Designing a minibinder against a class I SAM-dependent methyltransferase

The starting design is a 79-residue minibinder that lays a helix and its neighboring loops against a class I SAM-dependent methyltransferase from Actinomycetota (the sequence may be a single domain of it). All structures and binding effects described here are predictions, not measurements.

Target: MGPRALLREWAERHDVRGEGRRAVVVGCGLGADAEYLARLGFETTGFDVAATAVRLAAERHPGSTVDYRVADLLDLPAAWRHAFDLVVEIFTVQALPDPPRDRAIAGVADLVAPGGTLLAVAFRHVAGVDPAAGPPFSLTRASMERLAADGLEVVRAEELDGPLWRVEYHR

Starting binder: MKKRKHILKEEDKKLIIEEFVNDDDEVEYAILTIEKNGEILFRRKYNPYGLDLDKLLFFGFYYVEKYGVKLEDAEFIEE

This is the structural model for those sequences.
């Protein structure tokens, strides 16, 4: 099972369709997930804090409809608040230690539109793992639940091999 | 075991990601390296399931910033 299977498998299983809807990929890197969502019909934004990553994503996908943006997860544009019908956050908030991680978690949750969905994938904390060993900093169940604190509700939570969390939230 | 190599290079500075691929064409682990002037400033092995090039680069840019390496105009080379 390849790395990109996490998003694709979820989207296929739930017959996710993007027509008429907006999506955002948090920490988009070179854009593989954002391009996938665009192929599903979403009006897609991909953002990363690293300007070099955004430039390379755009160069890697000439002619793409994805809007690649430089943005800091800790200081997102006000216009993006509650703006996206699908938010995909894979391995991104766990690049940060606490306390900035709590702000990043809040920022991700804030992107989700009314009736919208957040899909979050993270390395899961298990006994014996040093919680200070990161990035990535493995996340507890409590950390995944904090994504739901401000008007999102957990719909599905999966513990996958890896060990991983894959959690779906609805607003 | 085959290796795929991804390099961001600017002058004497590099961010290098090496993916080690088994006979089933699956990545078994990756090594992230930051070099400046031929010296290794940082190296870490990543074994986690589900990591792909996008997220390895995302973590790589965390270390680029931490070590002050700056790769704003880097050339991207794949081998």

The binder's helix, from L53 to Y63, runs along target loops that include G27 to G31, F91, T92, P135 and P136. The loop before it reaches target P3 and F123, while a later loop and the outer strands meet the target helix bearing T52, R55, L56 and R60. Each candidate is made from the incumbent, the best design so far, and compared with it. Edits always name binder residues.

1. What happens when R44K and L71V are made together? The predicted effect is strongly negative. The lysine hydrogen-bonds to the backbone of target A133, whereas the arginine reached P135. Binder V71 keeps the backbone bond to target T52, but the pose shifts and binder D54 loses its bonds to target G31 and A32. The cost may lie in that displacement, which either edit could cause.

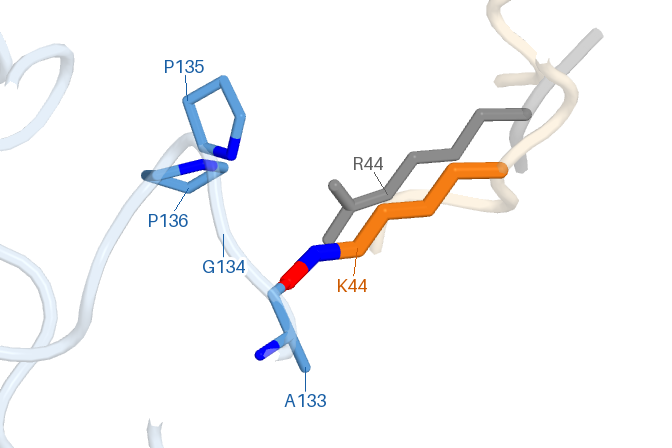
R44K near target A133 to P136, with the old side chain gray, the new one orange and target residues blue. The close-ups each come from a single predicted structure, whose polar contacts are dashed; the text counts only contacts that most of the models share.

2. How does the loop before the helix respond to Y49I and L51Y? The candidate underperforms in silico. Binder I49 still meets target G162 but not D161, and binder Y51 keeps target F123 while losing F91. Leucine may simply fit between the two phenylalanines better than a broad, hydroxyl-bearing ring does.

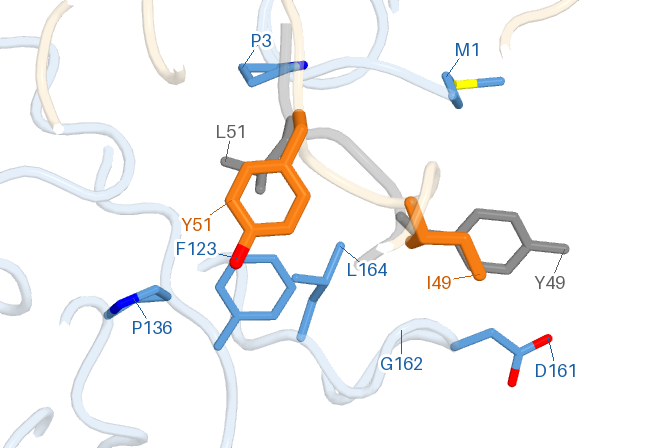
L51Y and Y49I, with target F123, D161 and G162.

3. What about L51M with L57W? The calculation strongly disfavors the pair. The methionine retains target F91 and F123 and adds P3, and the tryptophan lies against target L30 as the leucine did. However, binder L53 and F76 both lose L30. The bulky indole may crowd them out, though the methionine could share the blame.

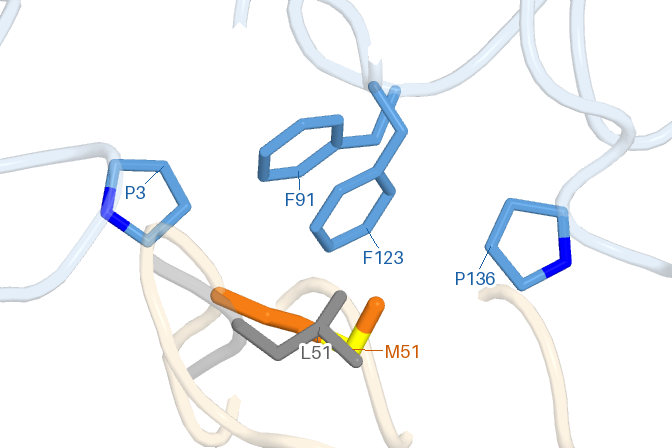
L51M beside target P3, F91 and F123.

4. How do P48S and G50A fare? The candidate outperforms the incumbent in silico and replaces it. Binder P48 had no stable contact and G50 only grazed the target. Now the serine meets target F123, and the alanine sits against target F91, F123 and L164, although binder Y49 loses target G162. The added methyl plausibly fills a small hydrophobic space, and removing proline may let the loop settle.

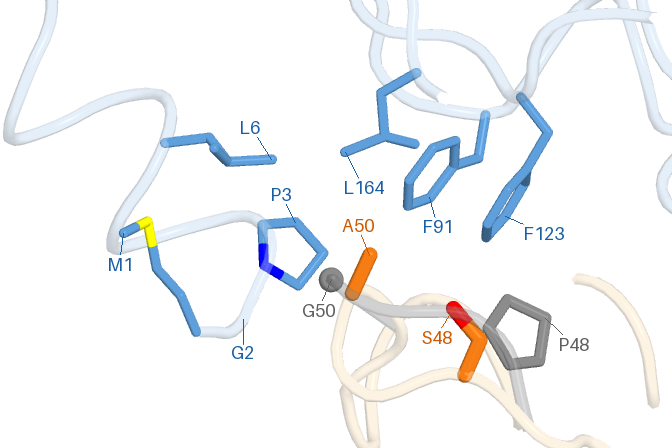
G50A and P48S, with target F91, F123 and L164.

5. What follows from S48P combined with A74G? The predicted effect is large and negative. The restored proline gives up target F123, and binder G74 loses the backbone bond to target R55. The pose shifts, and binder D54 again lets go of target G31 and A32. Glycine could make the same backbone bond as alanine, so its flexibility may be the trouble.

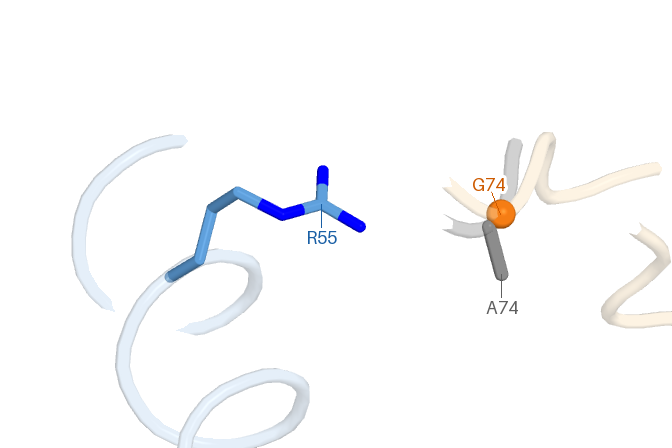
A74G next to target R55.

6. Where do Y49S and F76L leave the design? They are favored by the calculation and carried forward. Binder Y49 was by now only brushing the target, and the serine merely skims target P3. Binder L76 keeps target L56 but no longer reaches L30. The contacts do not explain the gain.

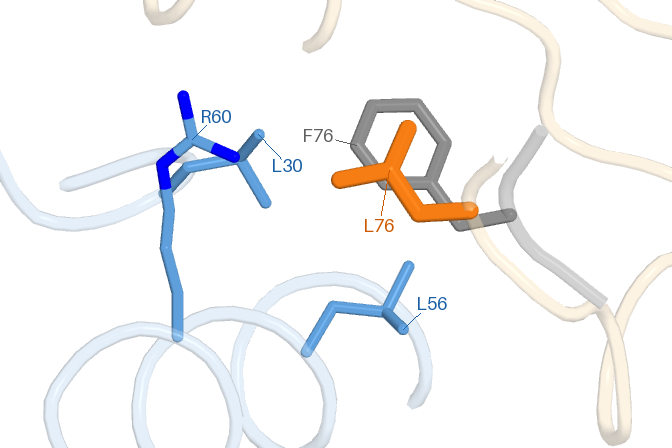
F76L with target L30, L56 and R60.

7. What is the effect of L53F, L71V and A74G together? The candidate underperforms badly in silico, and no reliable pose emerges. In the incumbent, binder L53 rests against target L30, while the backbones of binder L71 and A74 bond to target T52 and R55. The latter two edits have each appeared in a shifted complex, so the phenylalanine cannot be singled out.

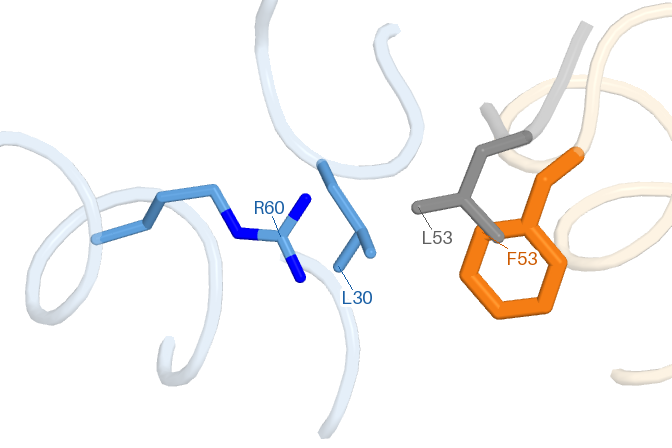
L53F near target L30 and R60.

8. How does the calculation treat L71Q with E78Y? It strongly disfavors them. The glutamine lies against target A50 and T52 but lacks the backbone bond to T52. The tyrosine, being uncharged, cannot replace the glutamate's salt bridge to target R60 and finds no lasting contact. Losing both polar links to this target helix probably accounts for the shifted pose.

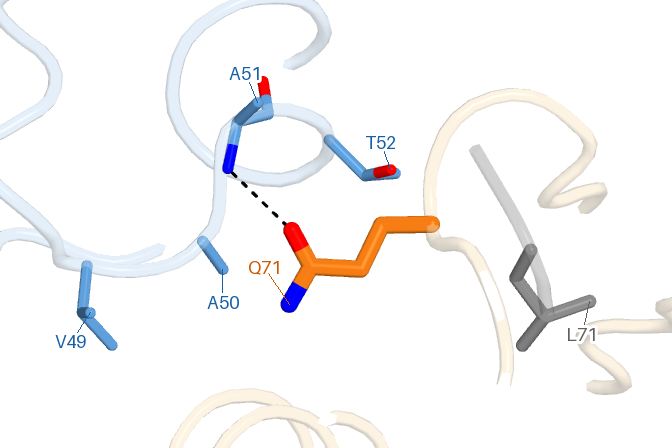
L71Q alongside target V49 to T52.

9. What comes of S49N and L51R? The predicted effect is sharply negative, and the binder cannot be placed with confidence. Binder S49 had little contact to lose, but L51 sat against target F91 and F123. A charged arginine in that hydrophobic spot is the likelier cause, though this remains an inference.

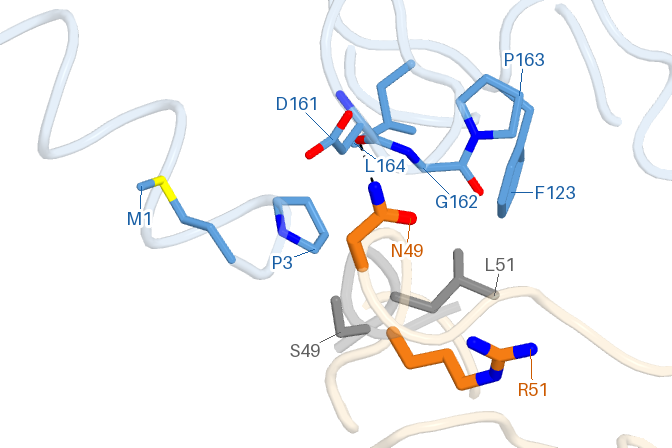
L51R and S49N, with target P3, F123 and L164.

10. How does the trio L8I, L57V and D73N compare? It outperforms the incumbent in silico and takes its place. Binder I8 still meets target L56, V57 still meets target L30, and N73 is as marginal to target R55 as the aspartate was. Binder D54 gains contact with target A32. A smaller side chain at 57 may let the helix sit closer, but no single edit can be credited.

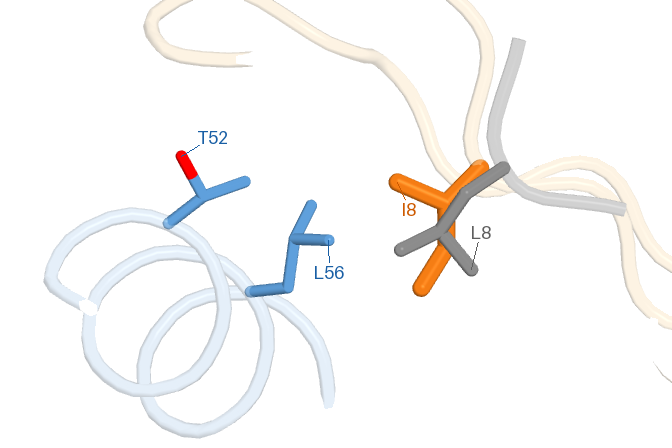
L8I beside target T52 and L56.

11. What do D54F and E78D do? They are heavily disfavored by the calculation, and the binder adopts a different pose. Binder D54 accepted hydrogen bonds from the backbone of target L30, G31 and A32, much as a carboxylate caps the start of a helix. Phenylalanine touches target G29 and L30 but cannot make those bonds. The shorter acid at 78 also loses the salt bridge to target R60.

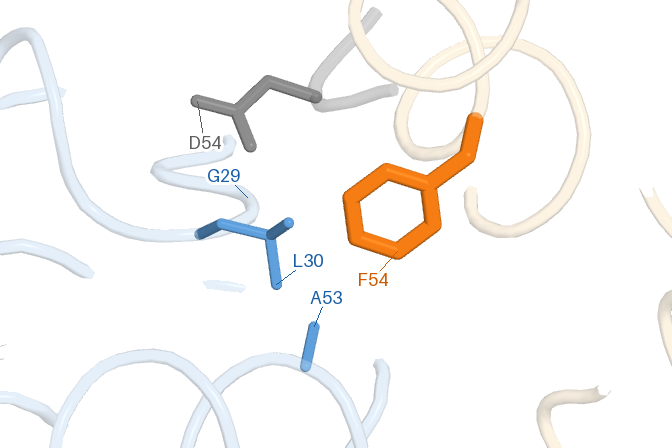
D54F with target G29, L30 and A53, the old binder overlaid on the new pose.

12. What results from K55E plus F61W? The predicted effect is negative. Binder K55 donated hydrogen bonds to target T92 and the backbone of V26, G27 and I90. Glutamate stays against target I90 and F91, but loses those bonds and brings its negative charge close to target D33. The tryptophan keeps target A50, T52 and A53, so the charge reversal is the more visible liability.

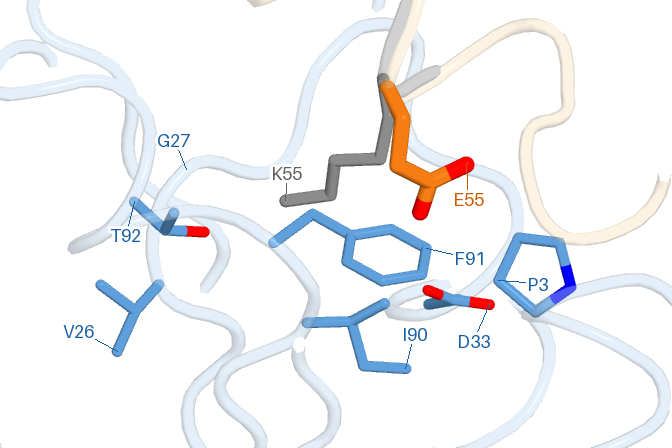
K55E among target V26, G27, D33, I90, F91 and T92.

13. And if F61W is paired with F59Q? This candidate underperforms in silico. Binder F59 spanned target F91, A95, P135 and P136, whereas glutamine holds only P136. That patch probably suits a nonpolar ring better than an amide. The tryptophan again keeps its partners, but it is present in both this candidate and the previous one and may carry its own cost.

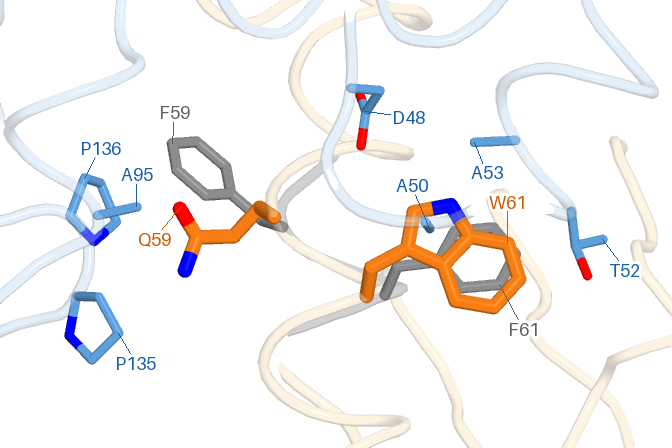
F59Q and F61W, with target A50, T52, A53, A95, P135 and P136.

14. How do F58G and E72D turn out? The predicted effect is about neutral, and the incumbent stays. Glycine abandons the ring's contacts with target G27, D48, T92 and A95, and binder K55 loses its bonds to target V26 and T92. Binder D72 keeps the backbone bond to target R55, and binder Y63 gains a bond to the backbone of target G134. The contacts leave it unclear why so much loss costs so little.

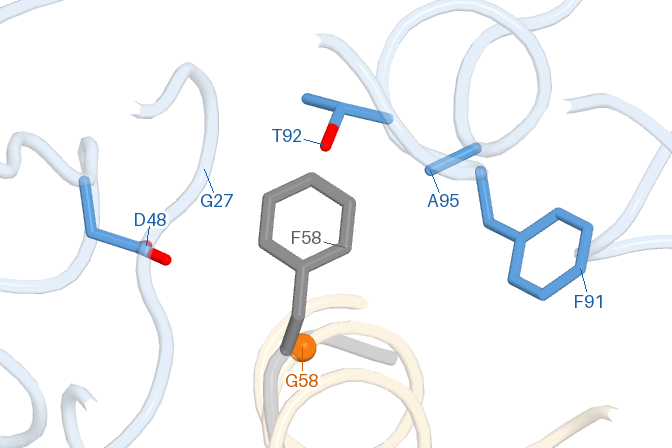
F58G with target G27, D48, T92 and A95.

15. What is the outcome of D52Y, Y63I and A74M? The calculation disfavors them by a wide margin. Binder Y52 removes a like-charge approach to target D33 but sacrifices the salt bridge to target R4. Binder I63 keeps target P135, while M74 loses the backbone bond to target R55. Binder D54 also loses its bond to target L30, so the damage may be spread over several sites.

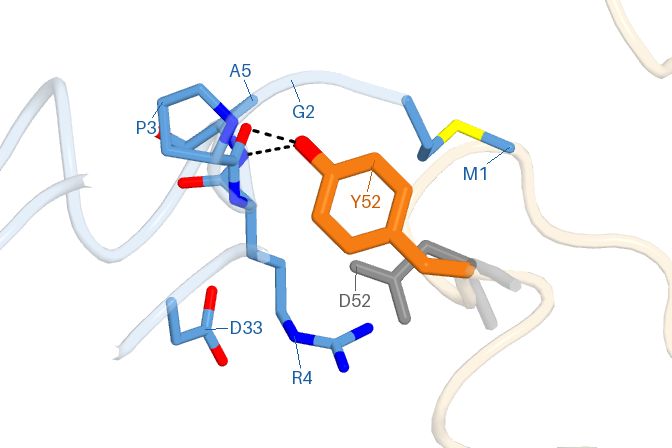
D52Y near target P3, R4 and D33.

16. How does D54R perform alongside L71A? In silico it underperforms severely, in a different pose. Arginine only brushes target L30, and the alanine loses target T52. Like phenylalanine, arginine is large and cannot accept the backbone hydrogen bonds that the aspartate did, which plausibly explains why both candidates sit differently.

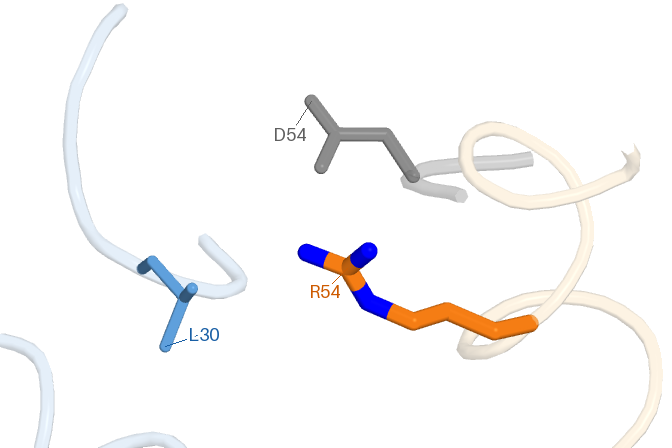
D54R with target L30, the old binder overlaid on the new pose.

17. What happens with L51V, F58I and F61V? The predicted effect is strongly negative. Binder V51 loses target F91 and F123, I58 retains only target G27, and V61 only target A50. Binder K55 also loses its bonds to target V26 and T92. Since removing the ring at 58 was tolerated earlier, the shorter side chains at 51 and 61 are likelier culprits, though a branched residue at 58 could do harm that glycine does not.

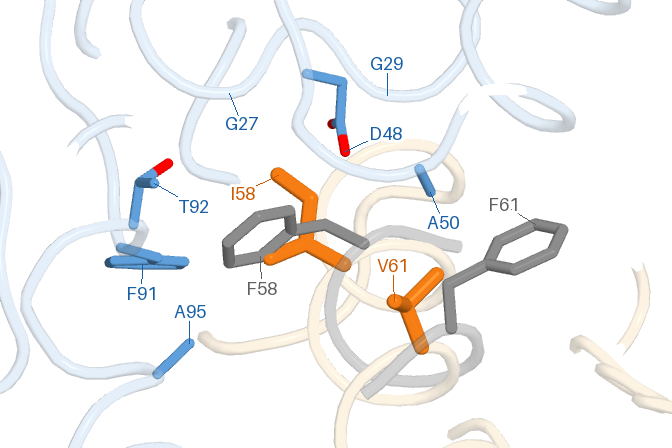
F58I and F61V, with target G27, D48, A50, T92 and A95.

18. What about A50G with N73E? The pair is strongly disfavored by the calculation. Binder G50 gains a backbone bond to target R4 but leaves F91, F123 and L164. Binder E73 loses what was only a faint contact with target R55. This supports a role for the methyl at binder position 50, without isolating it.

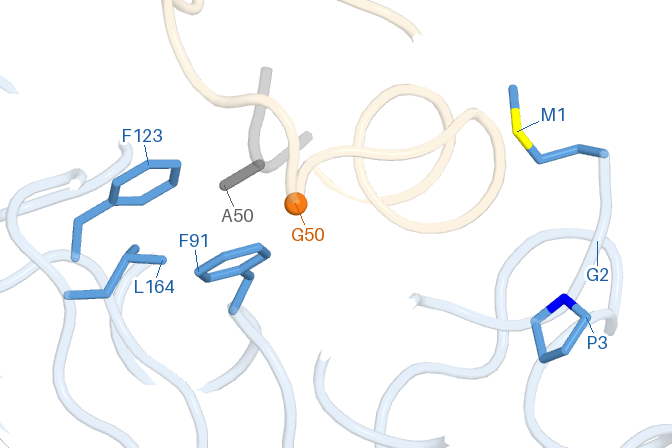
A50G with target P3, F91, F123 and L164.

The best design is candidate 10, which carries L8I, P48S, Y49S, G50A, L57V, D73N and F76L and far outperforms the start in silico. Its predicted interface is confident, and in it binder S49 hydrogen-bonds to the backbone of target M1.

Final binder: MKKRKHIIKEEDKKLIIEEFVNDDDEVEYAILTIEKNGEILFRRKYNSSALDLDKLVFFGFYYVEKYGVKLENAELIEE

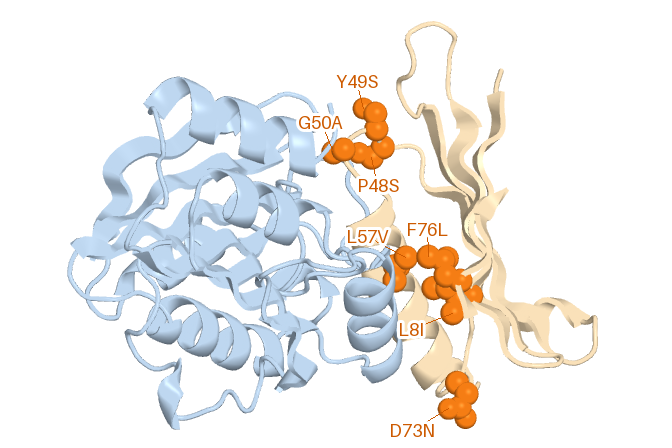
The final complex, with the target pale blue, the binder pale orange and side chains that differ from the start shown as orange spheres.

Because the edits came in groups, advice on any one position is an inference. The predictions favor a polar core in the binder's helix: a small carboxylate at 54 for the backbone of target L30 to A32, and a positive hydrogen-bond donor at 55 for target V26, G27, I90 and T92. Beside it, they favor serine at binder 48, alanine at 50 and leucine at 51 against the hydrophobic patch around target F91 and F123. Phenylalanines at binder 59 and 61 suit the surfaces around target P136 and A53, while the ring at 58 appears dispensable. Modest aliphatic residues at binder 8, 53, 57 and 76 cover target L30 and L56.

At the edges, the predictions favor acids at binder 52 and 78 for target R4 and R60, along with L71 and A74, whose backbones bond to target T52 and R55. They weigh against bulk or positive charge at binder 54, an acid at 55, tryptophan at 57 or 61, glycine at 50 or 74, and replacing the leucine at 51 or 71.